Student: What is the target, and how does the starting design sit on it?

The target is a NIPSNAP protein from Pseudomonadota, possibly just one domain of it: MYVERCTYHCLPDRLPALLDRFRNDTLRLFEKHDFRPLGFFVTEFGQNRPELVYLLAWDSLDQRMAAWQAFRADPEWTVARKKSEEDGFLVDAMSNDILIPTDFSPIR

The starting binder is a nanobody: QVQLVESGGGLVQPGRSLRLSCAASGYPYVILRMAWYRQAPGKQRELVASILISGITNYADSVKGRFTISRDNGKNTVYLQMNSLKPEDTAVYYCNVGRPKYWGQGTQVTVSS

This is the structural model for those sequences.
């Protein structure tokens, strides 16, 4: 199993709008495209606040690639992203890290 | 292993109410969507209502205004409040979660005079 750590560094004061996009669109599209989230978090303390962090589980990197490709190609996503940014961009930067669980991790 | 435990079905007279519940356990991911489906004898299983983890709901036209879906994300439990029940609501009601999909065993709802 792979775990993808996704990090969105939000522009100042834009985290509520990013979370609204997740509530209204992104979570449904994750379900539609067979994404397997492990959790969704905001950074409480850190240099990169405001920030959304979430974890995704994958059986393979090929599965990950196909799922993201389908998600990005979905017209519903394109519409949702455009709508969420009508009042300006939400994120300054994003990163994706692929993690491998340790043998003592309950998630492996 | 994933388990879905439904409860709250029964026999009621028209115009009465029932509350269904379904608790999910053993699901290894965040449960993004929980749903109630129903199947009457000789018919295909149909969506009754669904709810996303965000709280956004969707209802079949036949139940809008009468049924309310809700969920407790801390308990991974979904509820269906069924008010103003009609004989045409008679069906086996199934809890559904996730992708891959998991189904409960079903709970019978019978609305009869």
């Amino acid at each position: 199993m792979y775990v993808e750590r996704c990090t969105y560094h939000c522009l100042p004061d834009r985290l509520p709008a990013l979370l609204d996009r997740f509530r209204n669109d992104t979570l449904r599209l994750f379900e539609k495209h067979d994404f397997r989230p492990l959790g969704f978090f905001v950074t409480e303390f850190g240099q990169n606040r405001p920030e959304l962090v979430y974890l995704l589980a994958w059986d393979s990197l090929d599965q990950r690639m196909a799922a993201w490709q389908a998600f990005r190609a979905d017209p519903e996503w394109t519409v949702a992203r455009k709508k969420s940014e009508e009042d300006g961009f939400l994120v300054d930067a994003m990163s994706n890290d692929i993690l491998i669980p340790t043998d003592f991790s309950p998630i492996r | 292993q994933v388990q879905l435990v439904e409860s709250g079905g029964g026999l009621v007279q028209p115009g009465r109410s029932l509350r269904l519940s379904c608790a999910a356990s053993g699901y290894p991911y965040v449960i993004l969507r929980m749903a109630w489906y129903r199947q009457a004898p000789g018919k295909q299983r149909e969506l009754v209502a669904s709810i996303l983890i965000s709280g956004i709901t969707n209802y079949a036209d036949s139940v809008k205004g009468r049924f309310t879906i809700s969920r407790d994300n801390g308990k991974n439990t979904v509820y269906l409040q069924m008010n103003s029940l009609k004989p045409e609501d008679t069906a086996v009601y199934y809890c559904n979660v996730g992708r891959p999909k998991y189904w409960g065993q079903g709970t019978q709802v019978t609305v009869s005079s």

Tutor: Every structure and binding effect here is a computational prediction, with nothing measured. Numbering runs sequentially along each chain and follows no antibody scheme.

In the binder's CDR1, Y29 rests against target R36, L38 and A57. Binder V30 makes a backbone-to-backbone hydrogen bond with target P37 and touches P37 and L38. Binder L32 nestles among target L27, F30, E31 and P37, and binder R33 also meets E31.

CDR2 lies along a target helix: binder L52 meets R28, binder I56 meets N24, and binder S54 hydrogen-bonds to the backbone of R23. In CDR3, R99 touches target D34 and forms both a salt bridge and a backbone hydrogen bond with target E31.

Student: How would L32T change the binder's engagement with the target?

Tutor: It is predicted to weaken engagement greatly. Leucine fills a largely nonpolar spot among target L27, F30, E31 and P37, and with threonine no reliable pose emerges. A shorter, polar side chain probably fills that spot poorly. The starting design remains the incumbent, the best so far, on which the next variant is built.

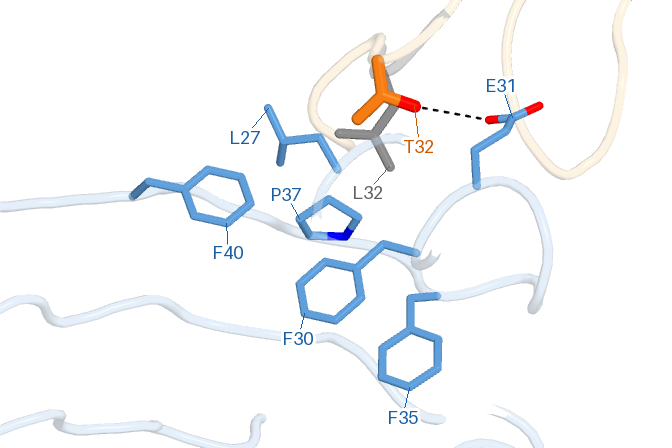
L32T near target L27, F30, E31 and P37, with the old side chain gray, the new one orange and target residues blue. Dashes in these pictures mark polar contacts in a single prediction; some don't hold up in repeat predictions, and the text doesn't count them.

Student: Is L32I+G98R likely to make the binder stickier?

Tutor: Yes, likely stickier, and this becomes the incumbent. Isoleucine keeps leucine's contacts. Binder G98 only grazes target E31, whereas arginine forms a salt bridge with target D34 and hydrogen-bonds to the backbone of D34 and F35. It also comes near the like-charged target R36, and binder I56 loses touch with N24. The new polar contacts are a plausible source of the gain, but neither change is tried alone.

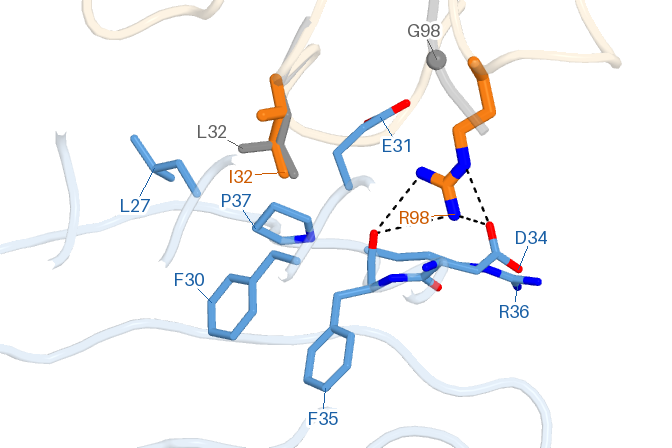
L32I+G98R with target L27, F30, E31, D34, F35, R36 and P37.

Student: Would L52Y+R99K hurt how the binder sticks?

Tutor: No, it should help, and both changes carry forward. Tyrosine lies against target R28 as leucine does, perhaps offering the arginine a broader, flatter surface. Binder R99 by now only brushes target E31, and lysine does the same. With such similar contacts, the credit can't be assigned.

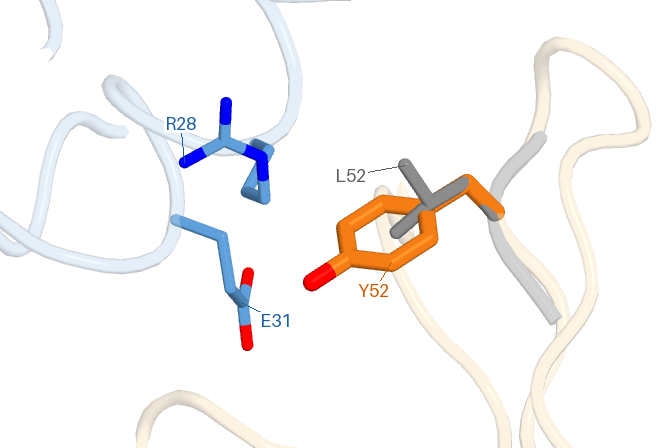
L52Y, with target R28 and E31.

Student: Is Y29F+R33S bad news for binding?

Tutor: Yes, the prediction is very bad news, so the incumbent stays. Phenylalanine keeps tyrosine's contacts with target R36, L38 and A57. Serine hydrogen-bonds to target E31, where arginine was resting. Binder K99 even gains contact with target E31, a hydrogen bond to the backbone of K32 and a salt bridge with D34. These contacts don't explain the drop. Losing the tyrosine hydroxyl or the positive charge beside E31 could each matter.

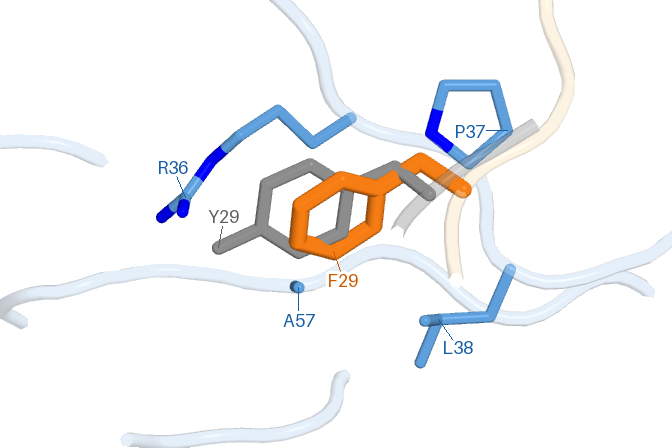
Y29F, with target R36, P37, L38 and A57.

Student: What does P100D do to engagement?

Tutor: It strengthens predicted engagement, giving a new incumbent. Neither proline nor aspartate at this CDR3 position has a lasting contact with the target, so the reason isn't visible at the interface. An effect on the loop's shape or the binder's charge is possible.

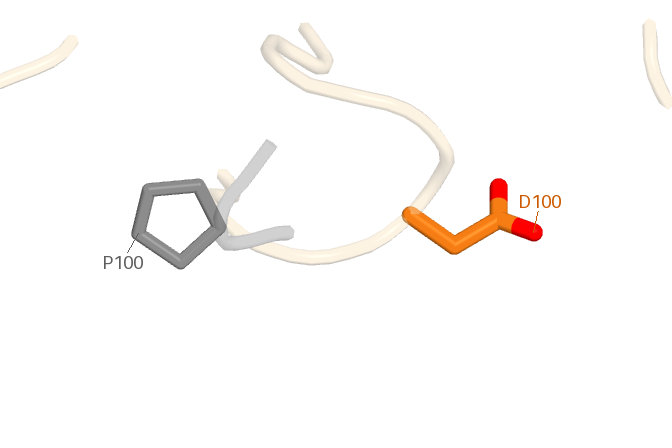
P100D, with the old binder laid onto the new pose and no target residue close enough to draw.

Student: Is I32F likely to make it stickier?

Tutor: No, likely far less sticky, and isoleucine stays. Its fit among target L27, F30, E31 and P37 gives way to a complex that can't be placed with confidence. Phenylalanine is nonpolar too, so I infer that the ring is too bulky or the wrong shape.

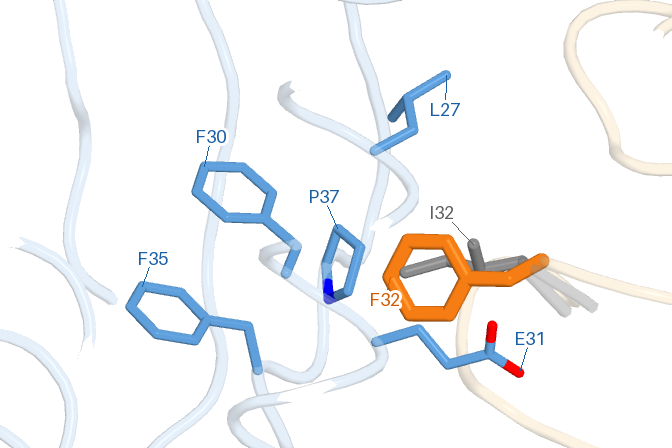
I32F, with target L27, F30, E31, F35 and P37.

Student: Would R98D hurt?

Tutor: Yes, it's predicted to hurt badly, and the incumbent holds. Arginine pairs with target D34, while the aspartate variant finds no dependable pose. Reversing the charge removes that salt bridge and would put an acid near target D34 and E31. Those acidic neighbours seem to matter more here than the positive target R36.

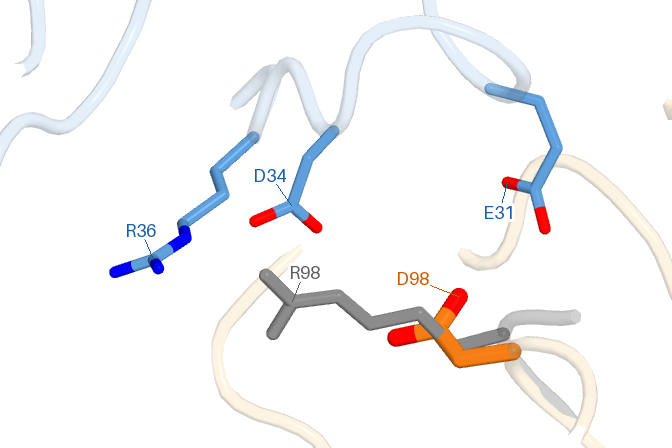
R98D, with the variant laid onto the earlier design's pose beside target E31, D34 and R36.

Student: And is I32T+R98P bad news?

Tutor: Yes, very bad news in the model, which settles on no convincing pose. The variant gives up both isoleucine's nonpolar fit and arginine's salt bridge with target D34, and it is dropped. Threonine at 32 is already damaging alone in the starting design, so this says little about proline.

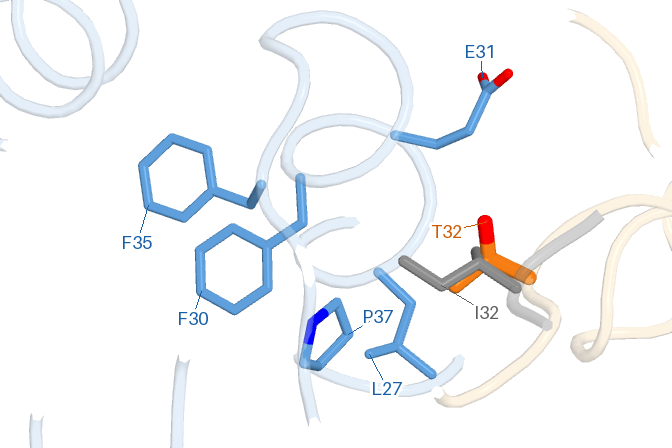
I32T, with target L27, F30, E31, F35 and P37.

Student: How does Y29G+K99A affect engagement?

Tutor: Computed engagement weakens sharply, so neither change is kept. Tyrosine covers target R36, L38 and A57, but glycine only skims P37 and L38. Alanine at 99, like lysine, hardly reaches target E31. The missing ring is the likelier cause, though the pair doesn't prove it.

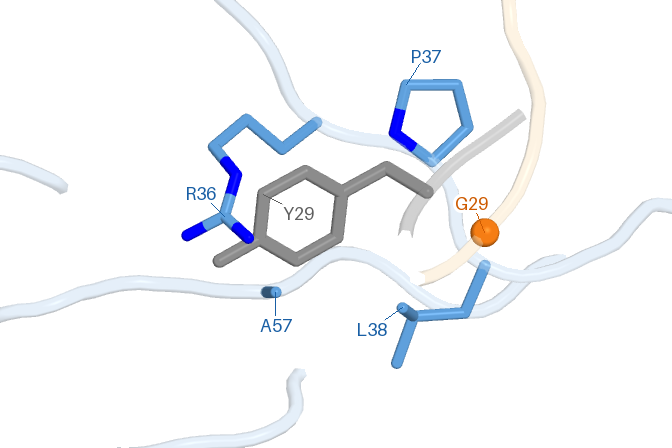
Y29G, with target R36, P37, L38 and A57.

Student: Is Y52Q likely to be stickier?

Tutor: No, likely less sticky, though the fall is more moderate. Tyrosine leans on target R28, whereas glutamine makes only glancing contact with R23, L27 and R28. A flexible, polar side chain probably covers this face of the helix less well. Tyrosine stays.

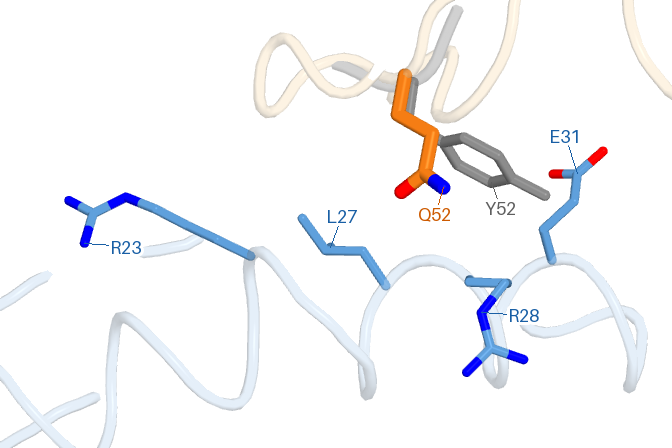
Y52Q, with target R23, L27, R28 and E31.

Student: Would Y29F+S54N hurt how it sticks?

Tutor: Yes, a large loss is predicted, and the incumbent stands. Phenylalanine keeps target R36, L38 and A57 and adds P37. Asparagine retains serine's hydrogen bond to the backbone of target R23 but no longer nestles against that residue. Binder V30 also loses target L38, and binder I32 loses target F30, suggesting a slightly shifted fit. Both variants containing Y29F fare poorly, which casts suspicion on it, but each includes another change.

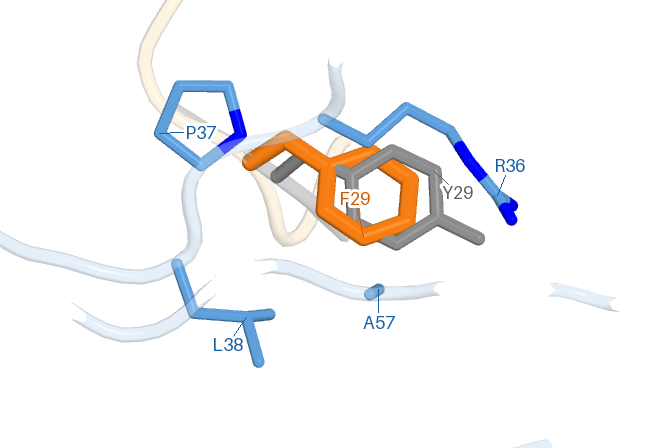
Y29F, with target R36, P37, L38 and A57.

Student: Is Y29D bad news for binding?

Tutor: Yes, it is expected to be very bad news, and it isn't kept. The tyrosine's contacts with target R36, L38 and A57 vanish, and the binder takes a different pose, with aspartate just brushing target R108. An acid might seem a good partner for R36, but this patch apparently needs a ring's broad surface more.

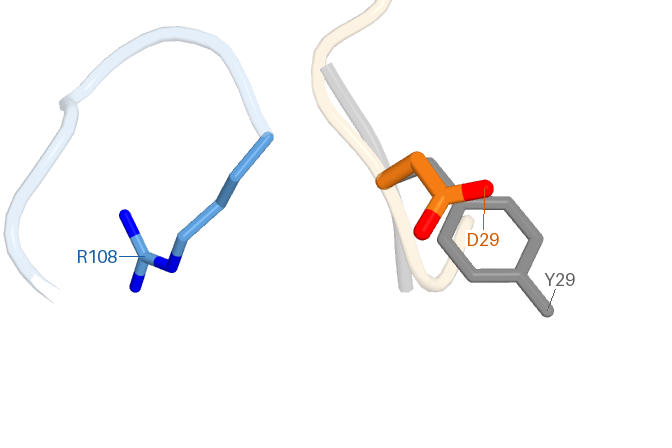
Y29D, with the old binder laid onto the new pose near target R108.

Student: How would S54Q+I56L change engagement?

Tutor: It weakens predicted engagement by a wide margin, so the incumbent is unchanged. Glutamine keeps serine's hydrogen bond and contact with target R23 and reaches L27 as well. Binder I56 touches target N24 again in the incumbent, but leucine has no steady partner. Either the lost contact or crowding by the longer glutamine could be responsible.

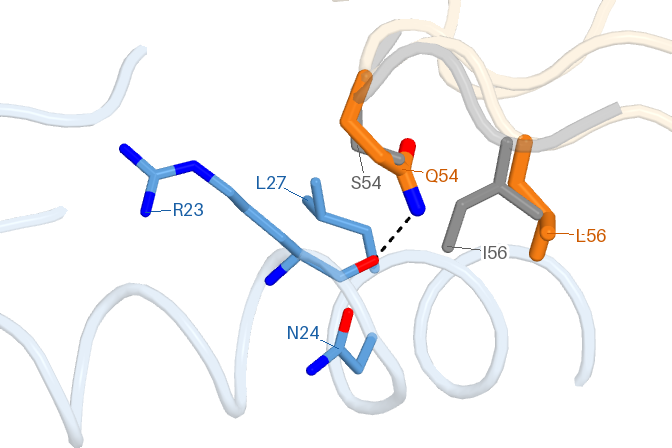
S54Q+I56L, with target R23, N24 and L27.

Student: Is Y52F likely to make it stickier?

Tutor: No, likely about the same, so tyrosine stays. Both rings rest on target R28, which suggests that the ring does the work and the hydroxyl adds little.

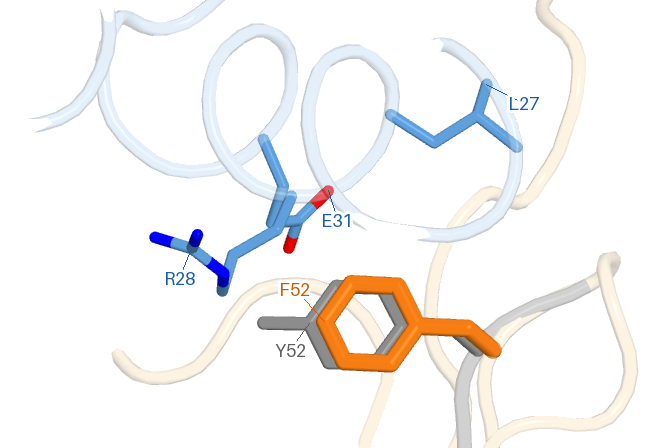
Y52F, with target L27, R28 and E31.

Student: Would I32V+Y52L hurt?

Tutor: Yes, it should hurt a great deal, and it is set aside. The smaller valine keeps target L27 and P37 but loses F30 and E31. Leucine at 52 still meets target R28, though without a ring. An underfilled spot at 32 is a plausible cause, but the return to leucine may contribute.

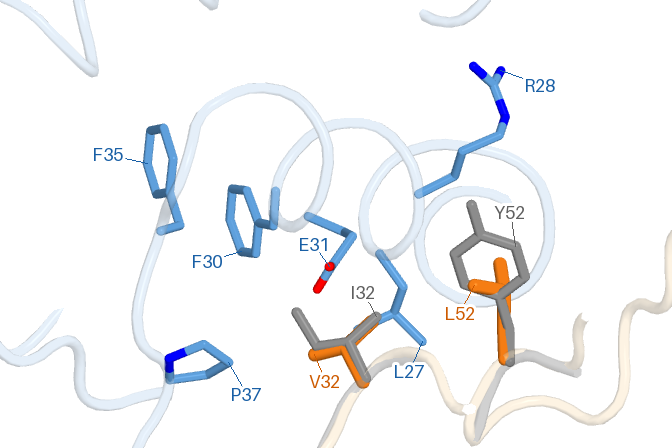
I32V+Y52L, with target L27, R28, F30, E31, F35 and P37.

Student: Is Y52H bad news?

Tutor: Yes, very bad news by prediction, and tyrosine is retained. In place of its contact with target R28, there is no trustworthy pose. Histidine is aromatic, but smaller and more polar. Since phenylalanine serves, leucine holds the contact and glutamine loosens it, this position seems to want nonpolar surface.

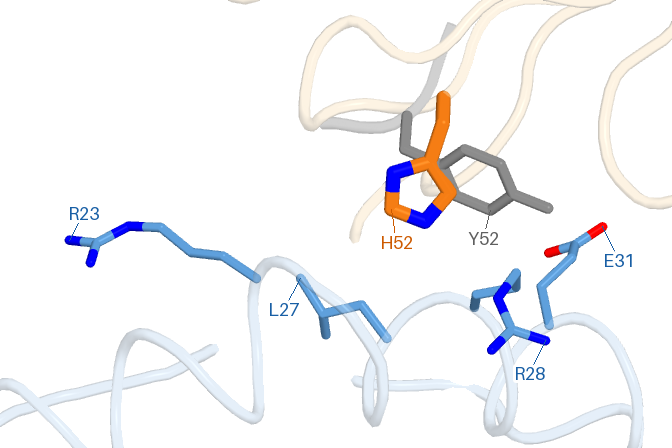
Y52H, with target R23, L27, R28 and E31.

Student: Which design comes out best overall?

Tutor: The one carrying L32I+L52Y+G98R+R99K+P100D. It is predicted to bind far better than the start, with a confidently modelled interface.

Its sequence is: QVQLVESGGGLVQPGRSLRLSCAASGYPYVIIRMAWYRQAPGKQRELVASIYISGITNYADSVKGRFTISRDNGKNTVYLQMNSLKPEDTAVYYCNVRKDKYWGQGTQVTVSS

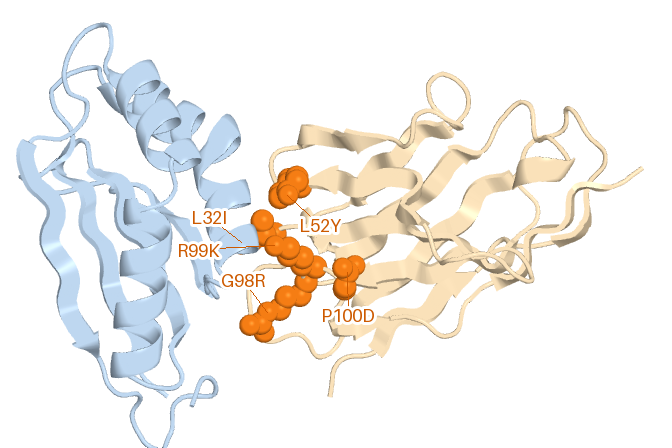
The whole final complex, with the target pale blue, the binder pale orange and the side chains that differ from the start as orange spheres.

Student: So what does this target want from a binder?

Tutor: The predictions favor a medium-sized aliphatic side chain, isoleucine or leucine, at binder 32, among target L27, F30, E31 and P37. They favor tyrosine at 29 over target R36, L38 and A57, beside V30's backbone bond to target P37. At 52 they favor tyrosine or phenylalanine against target R28, and at 98 an arginine reaching target D34. Aspartate at 100 is favored too, for reasons the contacts don't reveal.

Binder R33, S54 and I56, facing target E31, R23 and N24 respectively, are safest kept, although the evidence comes only from paired changes. The predictions argue against threonine or phenylalanine at 32, and probably valine. They also disfavor aspartate at 29 or 98, probably glycine at 29, and glutamine or histidine at 52.